The target is a bacterial YchJ family protein: MTNHCYCGNNGSFAQCCEPLIRTAKKPLTPEQLMRSRYSAYSTGNAQYLLDTLAPEKRQLDEKAKIQQTIDSTKWIGLKIVSTEFDDSKPNQGSVEFVAFYQENGIQQLHECSRFIKQDSHWFYLDGEHLPPIKIGRNDRCFCNSGKKYKKCHGN

The starting antibody Fv has a heavy chain (HC) and a light chain (LC), each numbered sequentially: VH: QVQLVQSGAEVKKPGSSVKVSCKASGGTYKHIIDSWVRQAPGQGLEYLGYIFPTYDIDRYNQKFKGRVTITADKSTSTAYMELSSLRSEDTAVYYCAREVYESLTQPSRYYWGQGTMVTVSS VL: DVVMTQSPLSLPVTLGQPASISCRSSQSVVTPFLNTYLYWFQQRPGQSPRRLIYKVSNRDSGVPDRFSGSGSGTDFTLKISRVEAEDVGVYYCMQKLHSPYTFGQGTKLEIK

The predicted pose of the binder on its target:
């Protein structure tokens, strides 16, 4: 039995991201929002992804595009590299992450994502693409199996 | 705020190597990515590769098949591009470009050097 | 490699009139998180390139609001609402998702 959410946090999906996605509970930080959005992609909740995208970024067909990503992308891990939050600017923050997905081998989405808070709710604003990171053969695998990379997804 | 100053023009013979420097001045940044781009006379822009020292990453355009090496010296804030086994078709202006993030809450900034003409002729 | 195809390659424009440049990519330049890494650069005569537009539609610092970008998927457009003399130069689109990063052929904007 795994004790990790899709987003890689300790605790099950039900204890971590599911309440944020499926109830009125809201993320309190950019990191919580980022993790819940990753989990929503993994579990197929397009409406949550639309609702947590900044309103000014939504296009007419945005939900349909989100659904296409859900249908065509197999997410296999998430690594939070860093977060940035300045108390003097309480309505903005950032999360640098690598999301791993399967598409003719292991692919990386390395992004510095920006988040804004409007009307007491955090929204994903946009991101900056960064080059893929190196994963050491003896590093812990990004899938939270507890195995070294070389004995898991690096085999 | 960031200024990139490249080394001077070079004339080289086929089969030799060239090393172009790019010295940066300016503030402190969360992430720095140093790239190299070339432009043959009358032609468009062609990407050569980059380094991303934060993660010990380098990546090169396969077209150059190991002829390109990009390095950096942090103590002097200088990036280098070396192109070996030069051919006449390598005649071009070579640009360094730097992408910097002062804070992850802001978009990156993108700066270019003035360019270095490398002429390859017998 | 992802091929970026610009049209037109030569664009003579009367001062004060609009200009429009098309860029088409041979592959999608959209991430699974729906960010689009499509950029526009300007190179004035005798100068280094500079970034104008990042991620389709965002103007870089110091870029006049007469420049705008749009598009999605594989089809993108740079527009200049009123061409000024300082806008003469070559304009390049670039994708920054697939390695190697690639530029379009360039569109030379001239005042006629």
């Amino acid at each position: 039995m795994t004790n990790h959410c899709y987003c890689g946090n300790n605790g099950s999906f039900a204890q971590c991201c599911e309440p944020l996605i499926r109830t009125a509970k809201k993320p309190l930080t950019p990191e919580q929002l980022m993790r819940s959005r990753y989990s929503a992609y993994s579990t197929g909740n397009a409406q949550y992804l639309l609702d947590t995208l900044a309103p000014e970024k939504r296009q007419l067909d945005e939900k349909a595009k989100i659904q296409q990503t859900i249908d065509s992308t197999k997410w296999i891990g998430l690594k939070i590299v860093s977060t940035e939050f300045d108390d003097s600017k309480p309505n903005q923050g950032s999360v640098e992450f690598v999301a791993f997905y399967q598409e003719n081998g292991i692919q990386q989405l390395h992004e510095c994502s920006r988040f804004i808070k409007q009307d007491s709710h955090w929204f994903y604003l946009d991101g900056e693409h960064l080059p893929p990171i190196k994963i050491g053969r003896n590093d812990r695998c990004f899938c939270n199996s507890g195995k070294k990379y070389k004995k898991c997804h690096g085999n | 705020q960031v200024q990139l100053v490249q080394s001077g023009a070079e004339v080289k013979k086929p089969g030799s190597s060239v090393k172009v420097s790019c010295k940066a001045s300016g503030g402190t940044y969360k992430h720095i990515i140093d790239s190299w781009v070339r432009q043959a006379p009358g032609q468009g822009l062609e990407y050569l590769g980059y380094i991303f020292p934060t993660y010990d990453i380098d990546r090169y355009n396969q077209k150059f098949k190991g002829r390109v090496t990009i390095t950096a010296d942090k103590s002097t804030s200088t990036a280098y591009m070396e192109l070996s086994s030069l051919r006449s078709e390598d005649t071009a202006v070579y640009y360094c470009a730097r992408e910097v993030y002062e804070s992850l809450t802001q978009p990156s900034r993108y700066y270019w050097g003035q360019g270095t003409m490398v002429t390859v002729s017998s | 490699d992802v091929v970026m195809t610009q049209s037109p390659l030569s664009l003579p424009v009367t001062l004060g009139q609009p200009a429009s440049i098309s860029c088409r990519s041979s592959q999608s330049v959209v991430t699974p998180f729906l960010n689009t890494y499509l950029y526009w650069f300007q190179q004035r005569p005798g100068q280094s390139p500079r970034r104008l537009i990042y991620k389709v539609s965002n103007r870089d610092s110091g870029v006049p609001d007469r420049f705008s970008g749009s598009g999605s998927g594989t089809d993108f457009t740079l527009k200049i609402s009123r061409v000024e003399a300082e806008d003469v130069g070559v304009y390049y689109c670039m994708q920054k998702l697939h390695s190697p990063y690639t530029f379009g052929q360039g569109t030379k904007l001239e005042i006629k």

All structures and binding effects here are computed predictions, not measurements.

## Round 1: HC position 31

Does the HC His31Tyr variant weaken or strengthen the predicted association with the target? It does neither, so the starting design remains the template, the best design so far and the base for new edits.

The histidine, in CDR-H1, hydrogen bonds to target Glu96, whereas tyrosine finds no lasting partner. That bond apparently contributes little.

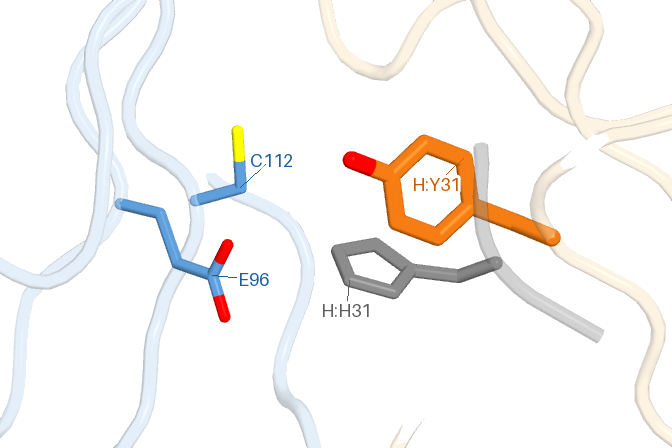
HC His31Tyr beside target Glu96 and Cys112, with the old side chain gray, the new one orange and target residues blue. In every panel, a dashed line is a polar contact in that particular model; the description keeps to bonds found in a majority of the models.

## Round 2: Neighbors in CDR-L1

With LC Leu34Val + Asn35Thr, is binding tightened or loosened? Greatly loosened, by the look of the prediction, and the template stays.

LC Leu34 rests against target Lys65 and Ile66, while the shorter valine only grazes target Tyr41 and Glu62. LC Asn35 hydrogen bonds to target Glu111 and Tyr124, and threonine keeps only the latter bond. Both replacements may lack the necessary reach.

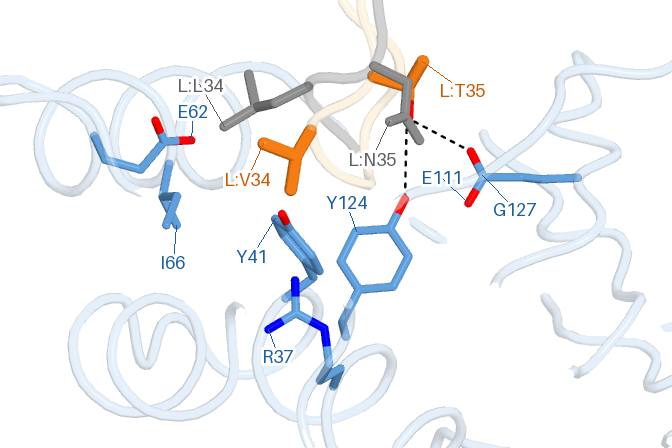
LC Leu34Val + Asn35Thr among target Tyr41, Glu62, Ile66, Glu111 and Tyr124.

## Round 3: CDR-L1 and CDR-L3

Does LC Pro32Phe + Phe33Leu + Lys96Thr weaken the interaction? Yes, it is predicted to weaken it severely, and the edits are dropped.

In the template, LC Pro32 lies against target Thr73, Trp75 and Tyr101, its backbone bonded to Thr69. LC Phe33 fills a hydrophobic pocket formed by target Met34, Tyr41, Trp75, Phe97 and Leu109. In the variant, the new LC Phe32 takes over that pocket, LC Leu33 sits by target Arg37, and the binder shifts. LC Thr96 gains a backbone hydrogen bond to target His129, seemingly too little to offset the rearrangement.

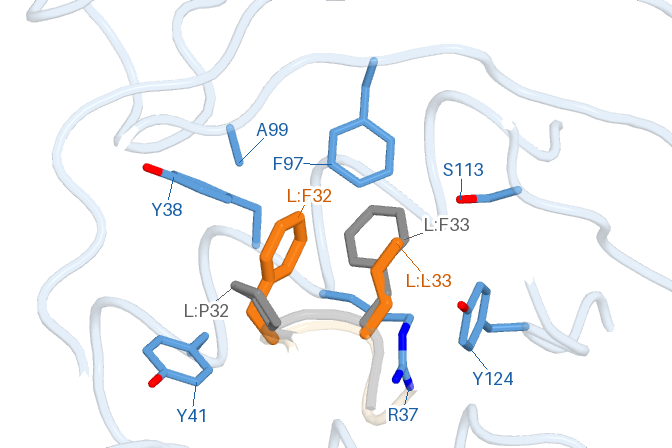
LC Pro32Phe + Phe33Leu near target Arg37, Tyr41 and Phe97, with the old binder laid onto the new pose.

## Round 4: CDR-H2 and the LC proline

Does HC Tyr55His + HC Arg59Phe + LC Pro32Asn weaken or strengthen the association? It weakens it sharply in the model, so the template holds.

Beforehand, HC Tyr55 touches target Val81 and hydrogen bonds to Glu96, HC Arg59 skims target Pro132, and LC Pro32 nestles against target Trp75. The variant cannot be placed reliably on the target, so contacts cannot explain the loss.

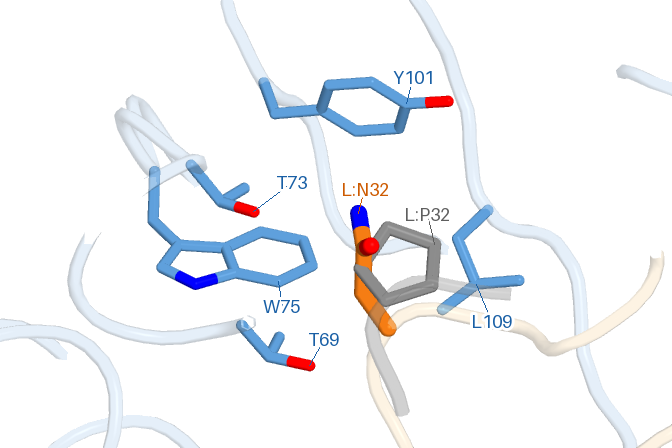
LC Pro32Asn with target Thr69, Thr73, Trp75, Tyr101 and Leu109.

## Round 5: CDR-H3 and two LC loops

With HC Tyr101Leu + LC Val30Glu + LC Lys96Thr, is binding tightened or loosened? Tightened, going by the prediction, and this variant becomes the template.

HC Tyr101 leans on target Glu128 and Leu130, whereas leucine meets target Cys112, a suitably nonpolar partner. LC Thr96 forms a backbone hydrogen bond to target His129, which the lysine hardly reached. LC position 30 makes no stable contact with either residue. No single edit can take the credit.

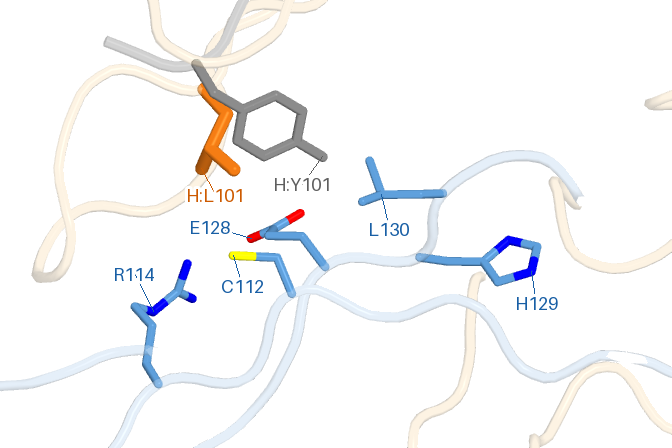
HC Tyr101Leu among target Cys112, Arg114, Glu128 and Leu130.

## Round 6: CDR-H3 and CDR-L3

Does HC Gln106Ser + LC Thr96Lys weaken the interaction? No, the modelled interaction tightens, and both edits enter the template.

Lysine returns to LC position 96 and keeps the backbone bond to target His129, so that bond does not require threonine. HC Ser106 only brushes target Arg114, losing the glutamine's backbone bond. Meanwhile, LC Lys55 no longer sits close to that arginine. Less repulsion between positive charges might help, but the contacts offer no firm explanation.

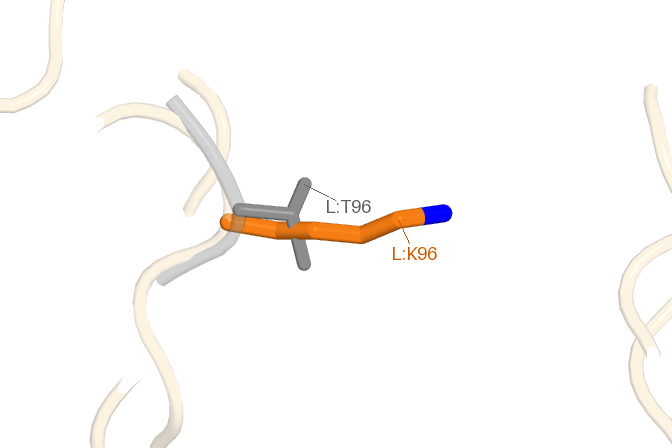
LC Thr96Lys, with no target residue near enough to be drawn.

## Round 7: Along CDR-L1

Does LC Thr31Asn + Phe33Leu + Asn35Ser weaken or strengthen the association? It weakens the computed association and is set aside.

LC Asn31 touches target Leu109, as threonine did. However, the smaller LC Leu33 misses target Met34, and LC Ser35 holds target Glu111 but not Tyr124. LC Tyr37 and LC Leu97 also lose contacts with target His129. Several small losses probably add up.

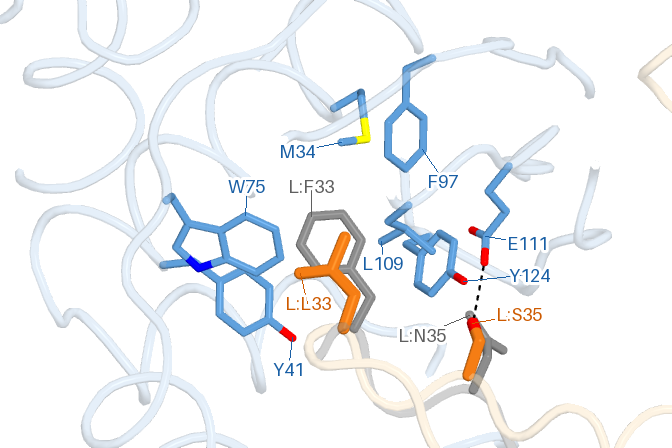
LC Phe33Leu + Asn35Ser with target Met34, Trp75, Phe97, Glu111 and Tyr124.

## Round 8: CDR-H1 and CDR-L1

With HC Lys30His + LC Thr31Tyr, is binding tightened or loosened? Much loosened, according to the model, leaving the template unchanged.

The histidine loses the hydrogen bond that HC Lys30 makes to target Ser82. LC Tyr31 contacts target Tyr101 instead of Leu109, and the backbone bond from LC Pro32 to target Thr69 disappears. The bulky ring may unseat the loop, though either edit could be responsible.

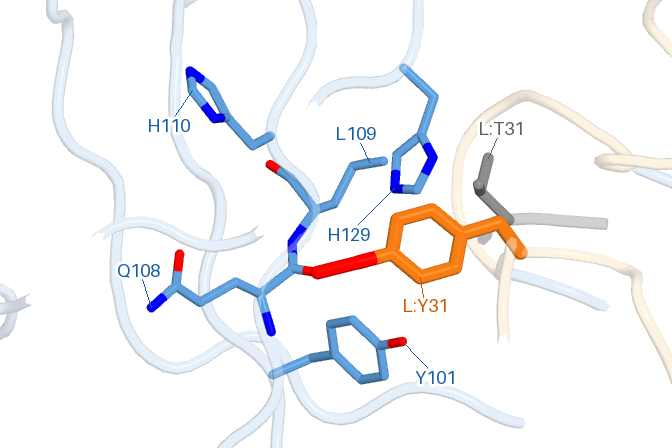
LC Thr31Tyr near target Tyr101, Leu109 and His129.

## Round 9: HC position 57

Does HC Ile57Trp weaken the interaction? Yes, predicted binding falls steeply, and isoleucine stays.

This CDR-H2 isoleucine lies along target Ile133 and Lys134. Tryptophan keeps both and adds target Pro132, so the contacts do not explain the decline. Perhaps the large ring fits this loop only with strain.

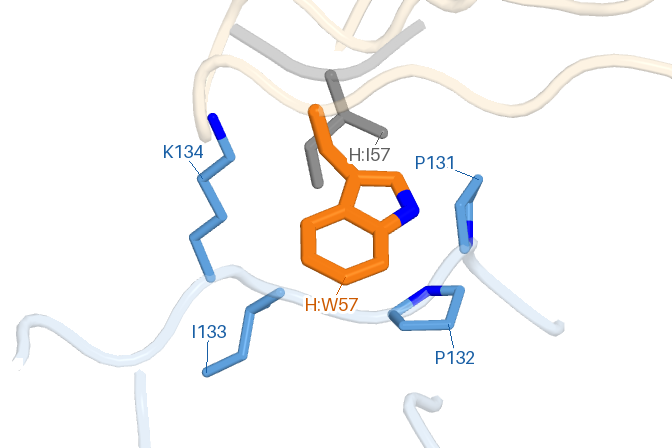
HC Ile57Trp beside target Pro131, Pro132, Ile133 and Lys134.

## Round 10: HC position 50

Does HC Tyr50Arg weaken or strengthen the association? It greatly weakens the modelled association, so the template keeps tyrosine.

The CDR-H2 tyrosine presses against target Pro131, and aromatic rings generally pair well with proline. Arginine makes no stable contact, and HC Ile33 loses the same proline. This patch appears to prefer nonpolar surface to a flexible, charged side chain.

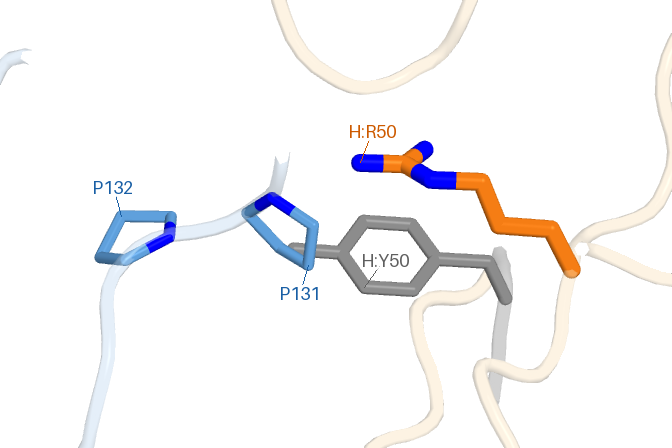
HC Tyr50Arg beside target Pro131 and Pro132.

## Round 11: HC position 59

With HC Arg59Tyr, is predicted binding tightened or loosened? Seemingly neither, and the edit is not carried forward.

The arginine only skims target Pro132, and tyrosine settles on nothing. This CDR-H2 position probably lies too near the rim to matter much.

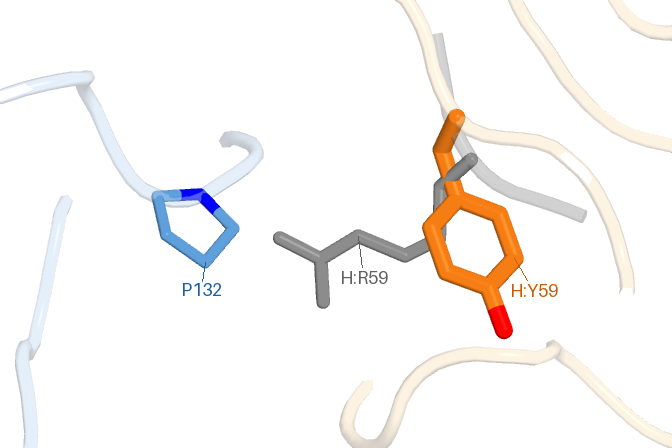
HC Arg59Tyr near target Pro132.

## Round 12: CDR-H2 and CDR-L1

Does HC Tyr55Arg + LC Pro32Phe + LC Leu34Gly weaken the interaction? Yes, the computed interaction is weaker, and the template stands.

HC Arg55 turns a hydrogen bond with target Glu96 into a salt bridge, but trades packing against target His110 and Ile133 for Val81. LC Phe32 retains the proline's partners this time. LC Gly34, having no side chain, gives up target Lys65 and Ile66. The lost packing plausibly outweighs the new charge pair.

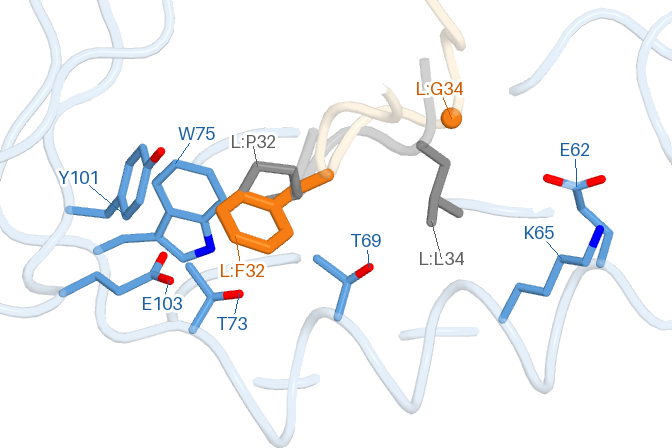
LC Pro32Phe + Leu34Gly among target Lys65, Thr69, Trp75 and Tyr101.

## Round 13: CDR-H3 and CDR-L1

Does HC Pro107Ile + LC Pro32Val + LC Phe33Lys weaken or strengthen the association? It is predicted to weaken it drastically, and none of the edits is kept.

HC Pro107 makes only glancing contact with target Arg114 and Glu128, while the two LC residues sit in and beside the hydrophobic pocket. No trustworthy arrangement emerges for the variant. Burying a lysine or freeing two proline-stiffened loops could be costly, but both ideas are conjecture.

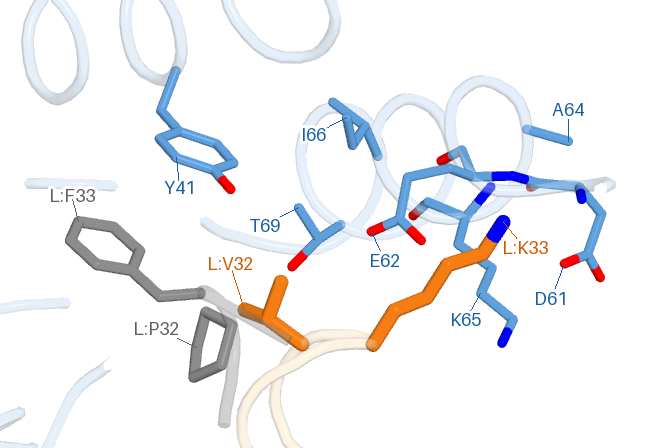
LC Pro32Val + Phe33Lys laid onto the earlier design's pose, near target Tyr41, Glu62, Lys65 and Thr69.

## Round 14: LC position 33

With LC Phe33Met, is binding tightened or loosened? Tightened, by the look of the model, making this the new template.

Methionine touches the same target residues as phenylalanine: Met34, Tyr41, Trp75, Phe97 and Leu109. Its flexible, nonpolar chain may fit them more comfortably than a rigid ring while reaching farther than leucine. Elsewhere, HC Ile32 gains contact with target Leu130 and HC Phe52 with target His110, while HC His31 releases target Glu96.

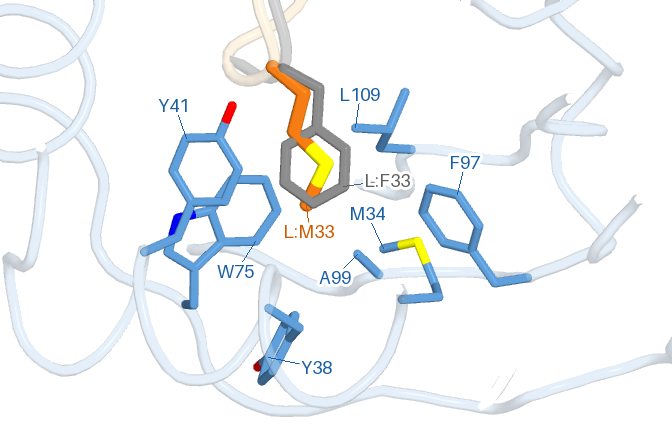
LC Phe33Met among target Met34, Tyr41, Trp75, Phe97 and Leu109.

## What the predictions favor

The best design overall carries HC Tyr101Leu + HC Gln106Ser + LC Val30Glu + LC Phe33Met and is predicted to bind far better than the start: VH: QVQLVQSGAEVKKPGSSVKVSCKASGGTYKHIIDSWVRQAPGQGLEYLGYIFPTYDIDRYNQKFKGRVTITADKSTSTAYMELSSLRSEDTAVYYCAREVLESLTSPSRYYWGQGTMVTVSS VL: DVVMTQSPLSLPVTLGQPASISCRSSQSVETPMLNTYLYWFQQRPGQSPRRLIYKVSNRDSGVPDRFSGSGSGTDFTLKISRVEAEDVGVYYCMQKLHSPYTFGQGTKLEIK

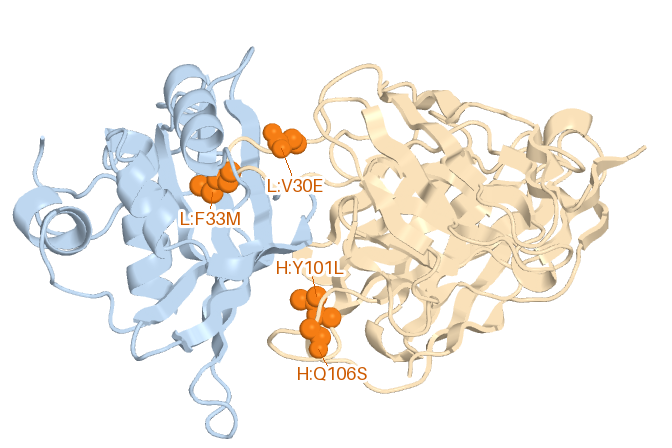
The final complex, with the target pale blue, the binder pale orange and side chains that differ from the start as orange spheres.

The predictions favor a CDR-L1 anchored in the target's hydrophobic pocket, with methionine preferred to phenylalanine at LC position 33. Around it, they favor compact LC Thr31 and Pro32, LC Leu34 against the target helix, and LC Asn35 bonded to both target Glu111 and Tyr124, although these four were changed only in combination.

Along the target loop from Pro131 to Lys134, they favor aromatic HC Tyr50 and Tyr55 and a medium-sized aliphatic residue at HC position 57. Nonpolar HC Leu101 and small HC Ser106 suit CDR-H3, with support only from grouped edits, while HC positions 31 and 59 tolerate tyrosine.

The predictions argue against arginine at HC position 50, tryptophan at HC position 57, and trimming the side chains at LC positions 34 and 35. On this target, a comfortable nonpolar fit appears to matter more than added bulk or charge.